Mutating a minibinder against a YodL-like protein

The target is a YodL-like protein from Bacillota: MNGIQIKNNLILYYGNTAGYIDKGRAIVDPMFQNKELSAYLTENKGLELEWRNGTFSCLAEGKLDTEGNLQVLKRCRIHQLKPNTDIMMRFIGYDELTEQFGEPDPANYRIVYDGEVETNDLEELFAKFNLDDPPGYEGHSLSMSDIVELYDEGGSTFHYVDHRGFKEISFQPPEQELHQGPAMNM

The starting binder is: SFNVDLEGMTLDELKALIEEIFETYLGRDASDYLSYISYRRIASPDKVRKKLIDDLRILIDEIFN

Backbone model:
């Protein structure tokens, strides 16, 4: 048995789960980028090859959905309350916020980060955005009342930073994203 | 303008200040907030202190500016 194999749509490289197969594409972490693996996937297996950061750490977490599909690394947006938003909304738990103000309103928030991440684990993301901000981070350290959005081609999930853990919420962008071009059909 | 040397305060002084600000300006006690600080993965005394200072600066700026 050689050091490279495909099992259950997982790409195994010398005992490491280096990537996976999605609709004829091999999604592989660049940390495994080499000619042997590239030739195996493209020339031997006839797959399209895509290098995607964070694939290894996602697969190493061993997270599969209820149908046995791999959790693929998502992109991340961080939403923070705009300056001069009602101070009583800051550093408040989800239940208390909704009792006093209703559901979090996207109009009160601004995006302070939008980029790739190396994990889908919300607590690891909290630590990342709390200690040393990555390039392109324009907000304050990630705090209670902030919202972590994880997204891909299939859509977004939104996670309110609660006093303990995270609360998945409904937090949709303005409907204007659904309209095409200028409002010529007023 | 409210000026406070947060960097010169002890952890206990920072906690007492944030408790006072929550009660006075946010209309709630700080217990949920302080619990949140305790349960996050960045729990070292220096990192907790830095986090309290950062959060206090947000609150002070928003309340007094």
């Amino acid at each position: 048995m050689n050091g490279i194999q495909i099992k259950n749509n997982l790409i195994l490289y010398y005992g490491n789960t280096a990537g996976y197969i999605d609709k004829g594409r091999a999604i592989v972490d660049p940390m495994f980028q080499n000619k042997e693996l590239s030739a195996y996937l493209t020339e031997n297996k006839g797959l399209e090859l895509e290098w995607r950061n964070g694939t290894f750490s996602c697969l190493a977490e061993g997270k599969l959905d209820t149908e046995g599909n791999l959790q693929v690394l998502k992109r991340c947006r961080i939403h923070q309350l705009k300056p001069n938003t009602d101070i009583m909304m800051r550093f408040i738990g989800y239940d208390e916020l909704t009792e006093q103000f209703g559901e979090p309103d996207p109009a009160n928030y601004r995006i302070v980060y939008d980029g790739e991440v190396e994990t889908n684990d919300l607590e690891e993301l909290f630590a990342k955005f709390n200690l040393d901000d990555p390039p392109g981070y324009e907000g304050h350290s990630l705090s209670m009342s902030d919202i972590v959005e994880l997204y891909d081609e299939g859509g977004s999930t939104f996670h309110y930073v609660d006093h303990r853990g995270f609360k998945e919420i409904s937090f949709q962008p303005p409907e204007q994203e659904l309209h095409q071009g200028p409002a010529m059909n007023m | 303008s409210f000026n406070v040397d947060l960097e010169g305060m002890t952890l206990d002084e920072l906690k007492a200040l944030i408790e006072e600000i929550f009660e006075t300006y946010l209309g709630r006690d700080a217990s949920d907030y302080l619990s949140y600080i305790s349960y996050r993965r960045i729990a070292s005394p220096d990192k907790v202190r830095k986090k309290l200072i950062d959060d206090l600066r947000i609150l002070i700026d928003e309340i007094f500016n």

All structures and binding outcomes here are computed, and none has been checked by experiment.

The first variant combines R28S, D32V, R40L and R41N. In the binder, Arg28 hydrogen-bonds to the backbone of target Met88, Arg90 and Phe91, Asp32 rests on target His163, and Arg40 and Arg41 form salt bridges with target Glu123 and Glu124, respectively. How does complex formation respond?

Prediction: It is strongly disfavoured. The variant finds no reliable placement on the target. Losing the arginines' polar contacts is a plausible cause, though no single mutation can be blamed. The starting design remains the running best.

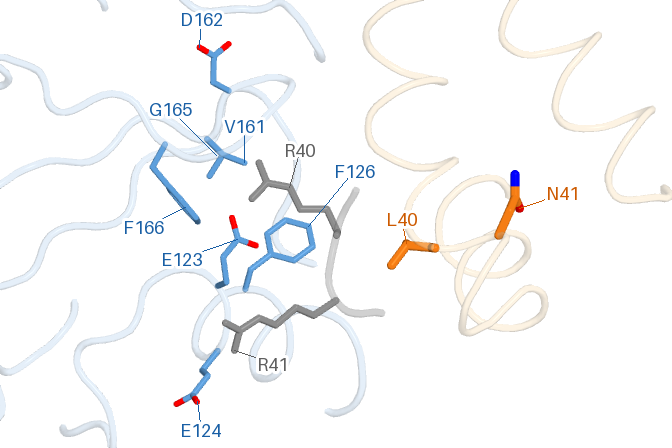
R40L and R41N are overlaid on the earlier pose near target Glu123, Glu124 and Phe126, with old side chains gray, new ones orange and target residues blue. The close-ups each come from a single predicted structure, whose polar contacts are dashed; the description keeps to bonds found in a majority of the models.

Consider D32S. Binder Asp32, in helix 2, touches target His163 and lies near the like-charged Glu96. Does serine raise, lower or preserve binding?

Prediction: It roughly preserves it, and is not kept. Ser32 only grazes His163, so any relief from repulsion may be offset by lost contact.

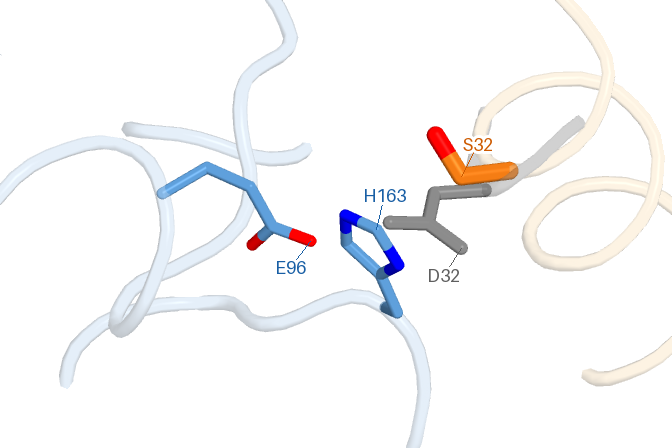
D32S is shown with target Glu96 and His163.

R28D changes the binder loop residue that bonds to the backbone of target Met88, Arg90 and Phe91 and lies against Ile92. What does it do to binding?

Prediction: It weakens binding greatly, and is dropped. Asp28 makes no lasting contact, and binder Phe22 and Ile63 lose touch with the target too. Aspartate is short and cannot donate hydrogen bonds to backbone carbonyls, which probably explains the loss.

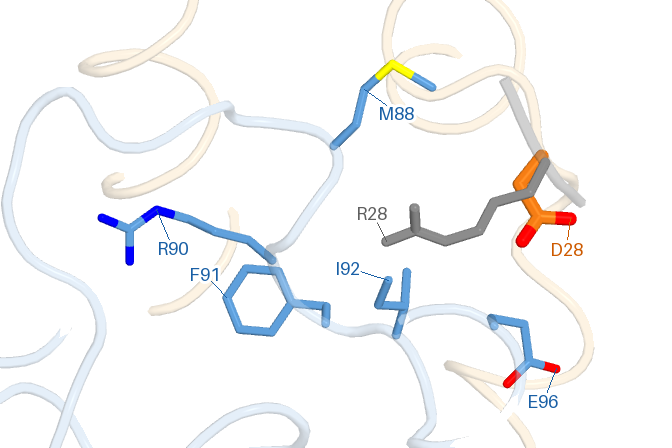
R28D is shown with target Met88, Arg90, Phe91 and Ile92.

Binder Leu59, in helix 3, nestles against target Ile87 and Phe91. What does L59W do to affinity?

Prediction: It lowers it sharply, so leucine stays. Trp59 touches the same residues, but binder Phe22 and Arg28 lose their contacts with Phe91. The bulky ring may disturb the fit around this hydrophobic patch.

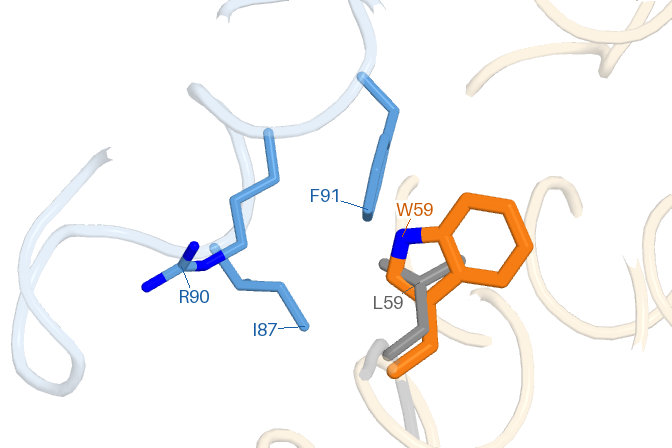
L59W is shown with target Ile87, Arg90 and Phe91.

Next come F22H, R40Y, K51L and L59I. Binder Phe22 and Leu59 touch target Phe91, Arg40 pairs with target Glu123, and Lys51 hydrogen-bonds to target Asn130, Ser141, Leu142 and Ser143. What is the effect on complex formation?

Prediction: It is disfavoured, and the variant is set aside. His22 scarcely reaches Phe91, while Ile59 keeps leucine's partners. Tyr40 and Leu51 still touch the target but lack the old polar bonds, a likely part of the cost.

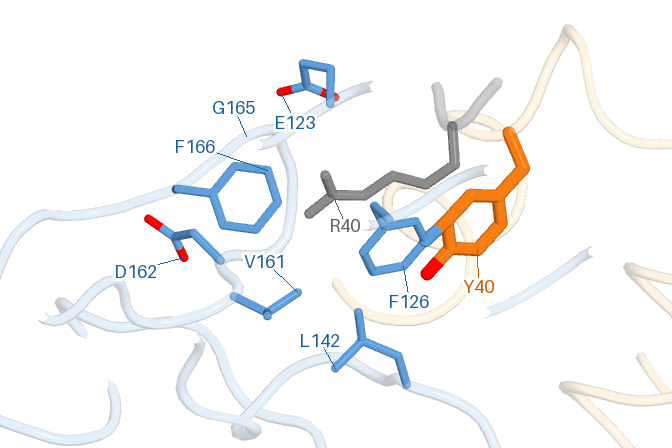
R40Y is shown with target Glu123, Phe126, Asp162 and Gly165.

Consider S35E. Binder Ser35, in helix 2, has no stable contact with the target. Does glutamate raise, lower or preserve binding?

Prediction: It raises it, and this variant becomes the running best. Glu35 forms a salt bridge with target Arg164. Its length and negative charge appear to recruit a partner that serine could not use.

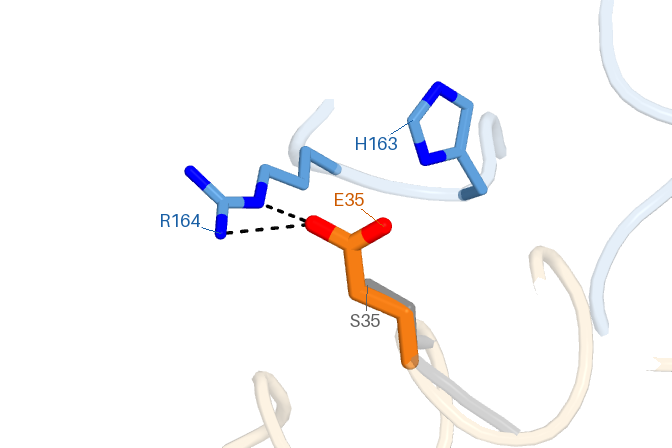
S35E is shown with target His163 and Arg164.

L59I now comes alone, changing the binder leucine that meets target Ile87 and Phe91. What does it do to binding?

Prediction: It weakens binding greatly, and is discarded. Ile59 keeps Phe91, but both it and binder Ile63 lose Ile87. With the tryptophan result, this suggests the site needs leucine's shape as well as its hydrophobicity.

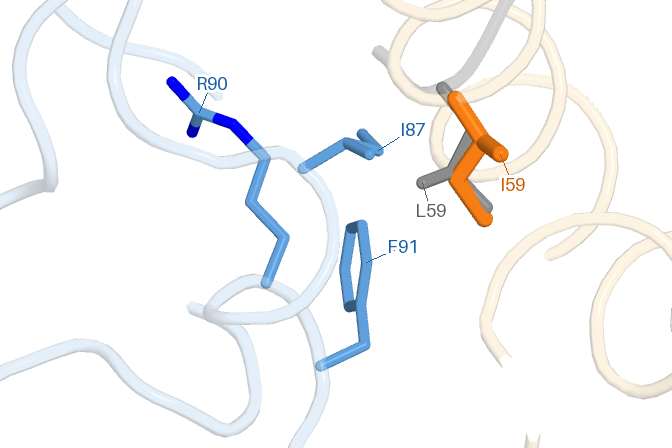
L59I is shown with target Ile87, Arg90 and Phe91.

D32R reverses the charge of the binder aspartate that touches target His163 near Glu96. What happens to affinity?

Prediction: It falls steeply, and Asp32 stays. Arg32 hydrogen-bonds to the His163 backbone, but the binder adopts a different pose. The long side chain may not suit the original arrangement, however attractive its charge looks beside Glu96.

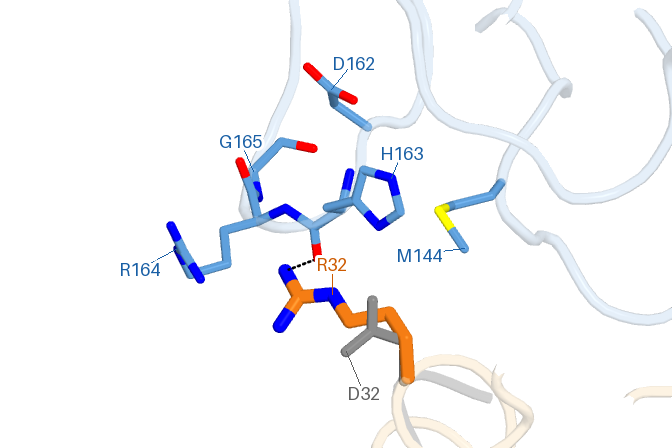
D32R is shown with target Met144, His163 and Arg164, with the old binder overlaid on the new pose.

Y36F and D55E come together. Binder Tyr36 sits among target Phe126, Ser143, Met144 and His163, hydrogen-bonding to the Met144 backbone. Binder Asp55 touches target Phe91 and bonds to Ser143. How does complex formation fare?

Prediction: It is favoured, giving a new running best. Phe36 gives up the hydrogen bond but keeps those neighbours and reaches target Val161, while Glu55 retains aspartate's contacts. The pocket may prefer a nonpolar ring, but either mutation could be responsible.

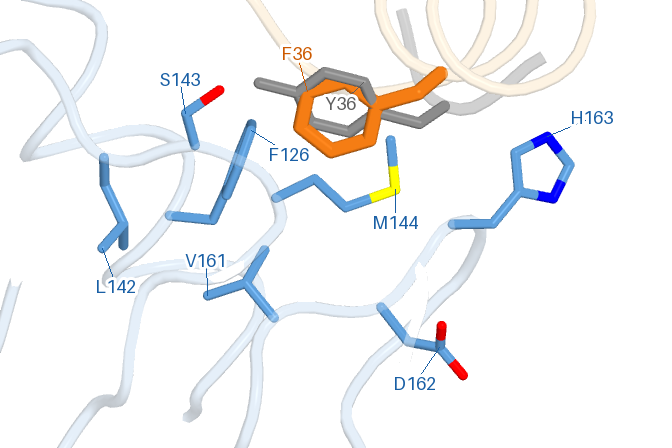
Y36F is shown with target Phe126, Ser143, Met144, Val161 and His163.

Consider T24E, K47L, V48K and D54E. Of these binder positions, only Lys47 steadily engages the target, through Leu131 and a salt bridge with Asp132. Does the set raise, lower or preserve binding?

Prediction: It raises it, and all four mutations join the running best. Glu54 reaches target His140 and hydrogen-bonds to the side chain and backbone of Ser141. Leu47 keeps only nonpolar contact with Leu131, and Glu24 and Lys48 make no lasting contact. Glutamate's extra reach at 54 is a plausible contributor, though it is not tested alone.

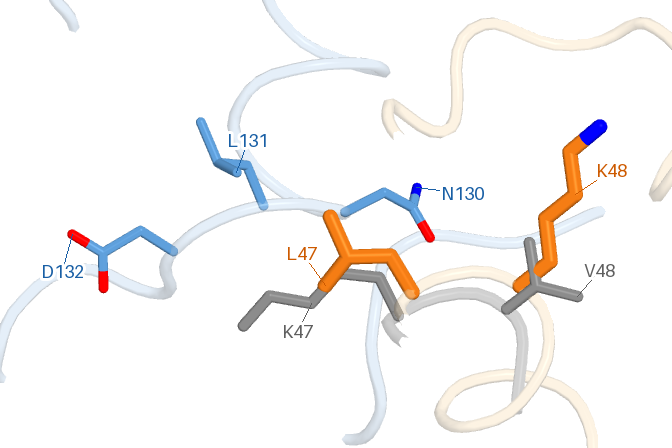
K47L and V48K are shown with target Asn130, Leu131 and Asp132.

Now take D32E, F36D, R40Y and E62A. Binder Asp32 touches target His163, Phe36 fills the pocket by target Phe126 and Met144, and Arg40 and Glu62 pair with target Glu123 and Arg90, respectively. What do these mutations do to binding?

Prediction: They weaken it greatly, and none is kept. Glu32 behaves like aspartate, but Asp36 only skims the pocket, Tyr40 loses hold of the target, and Ala62 keeps just target Ile87. Lost aromatic packing and lost salt bridges probably add up.

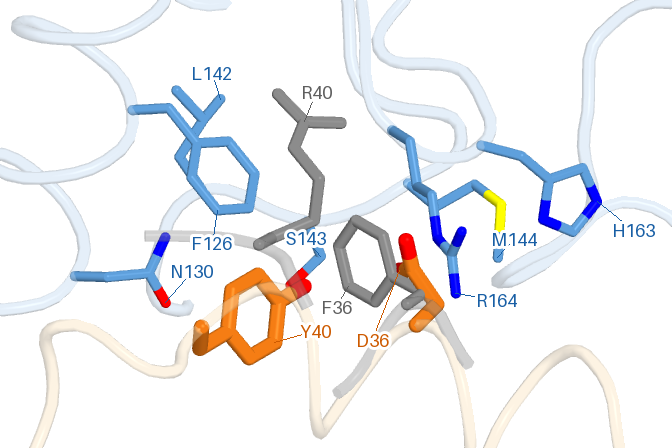
R40Y and F36D are shown with target Phe126, Met144 and His163.

Binder Ile42, in a loop, leans on target Phe126 and Asn130. What does I42F do to affinity?

Prediction: It lowers it, so isoleucine stays. Phe42 has the same partners, but binder Arg40 loses its packing against target Gly165, and Arg41 leaves target Ala127. The larger ring may nudge the loop out of place.

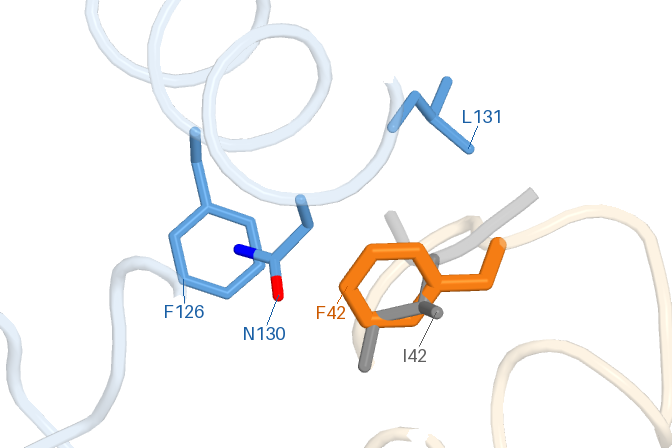
I42F is shown with target Phe126, Asn130 and Leu131.

Another variant combines R40Q, R41S, E55D and E62Q. Binder Arg40 and Glu62 form salt bridges with target Glu123 and Arg90, Arg41 touches target Ala127, and Glu55 meets target Phe91 and Ser143. What is the outcome for complex formation?

Prediction: It is disfavoured, and the running best stands. Gln40 keeps only target Phe126, Ser41 just brushes Ala127, and Asp55 preserves glutamate's contacts. Gln62 hydrogen-bonds to Arg90 and the target Thr85 backbone. Neutral amides cannot form the old salt bridges, which may account for the decline.

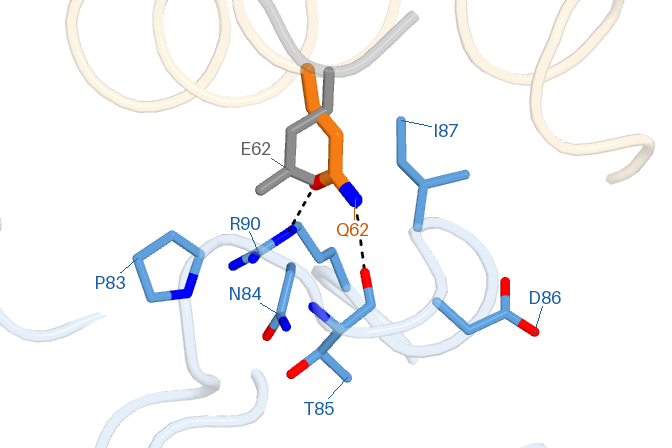
E62Q is shown with target Thr85, Ile87 and Arg90.

Consider D32N, R40G, I42L and E54D. Binder Asp32 touches target His163, Arg40 pairs with target Glu123, Ile42 meets target Phe126 and Asn130, and Glu54 bonds to target Ser141. Is binding raised, lowered or preserved?

Prediction: It is lowered, and the mutations are dropped. Asn32 and Leu42 keep those partners, but Gly40 and Asp54 have no steady ones. Binder Arg41 takes over the Glu123 salt bridge, apparently without making up for those losses.

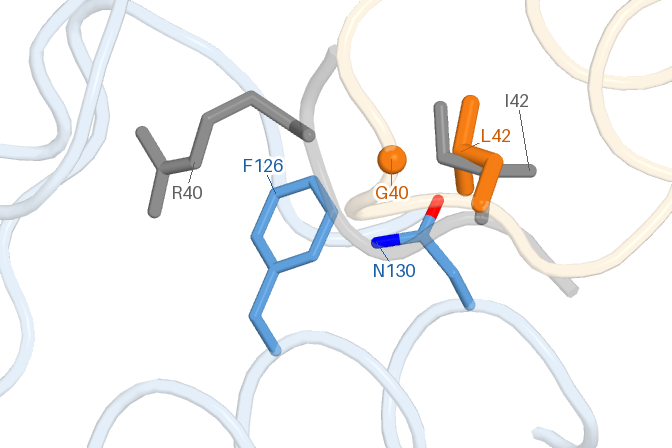
R40G and I42L are shown with target Phe126 and Asn130, with the old binder overlaid on the new pose.

Binder Tyr39, in helix 2, now only grazes target Arg164. What does Y39S do to binding?

Prediction: Nothing notable; binding holds steady, and tyrosine is retained. Ser39 makes no lasting contact, which suggests the ring contributes little here.

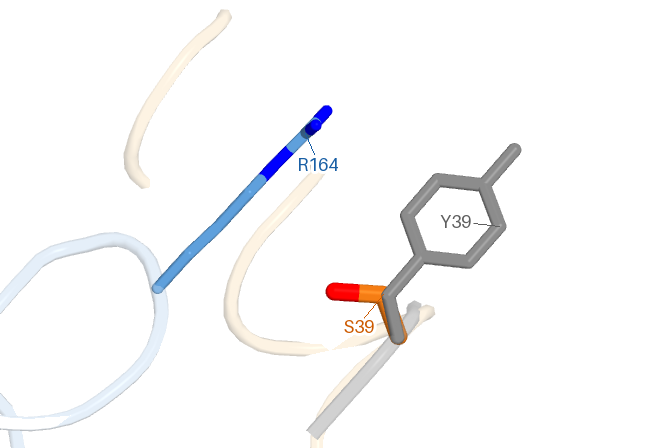
Y39S is shown with target Arg164.

The best design overall carries T24E, S35E, Y36F, K47L, V48K, D54E and D55E, and is predicted to bind far better than the start, with a confidently modelled interface: SFNVDLEGMTLDELKALIEEIFEEYLGRDASDYLEFISYRRIASPDLKRKKLIEELRILIDEIFN

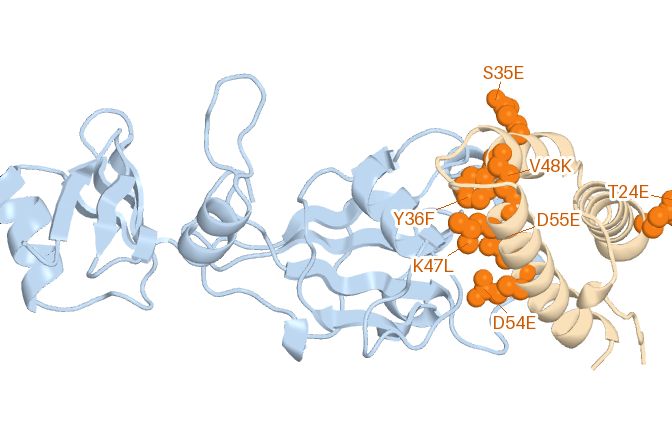
The final complex shows the target in pale blue, the binder in pale orange and the side chains changed from the start as orange spheres.

For this target, the predictions favour a close hydrophobic fit supported by long polar side chains. Single mutations give the clearest evidence: the binder does best with Arg28 against the target backbone around Met88 and Arg90, Leu59 on target Ile87 and Phe91, Ile42 beside target Phe126, and Glu35 facing target Arg164.

Combined mutations suggest, less certainly, a nonpolar ring at binder position 36, Arg40 for target Glu123 and the nearby backbone, Lys51 and Glu54 for the loop around target Ser141, an acid at 55 for target Ser143, and Glu62 for target Arg90. Positions 32 and 39 tolerate serine. The predictions argue against aspartate at 28, arginine at 32, phenylalanine at 42, and tryptophan or isoleucine at 59, and every variant that replaces Arg40 is predicted to bind worse.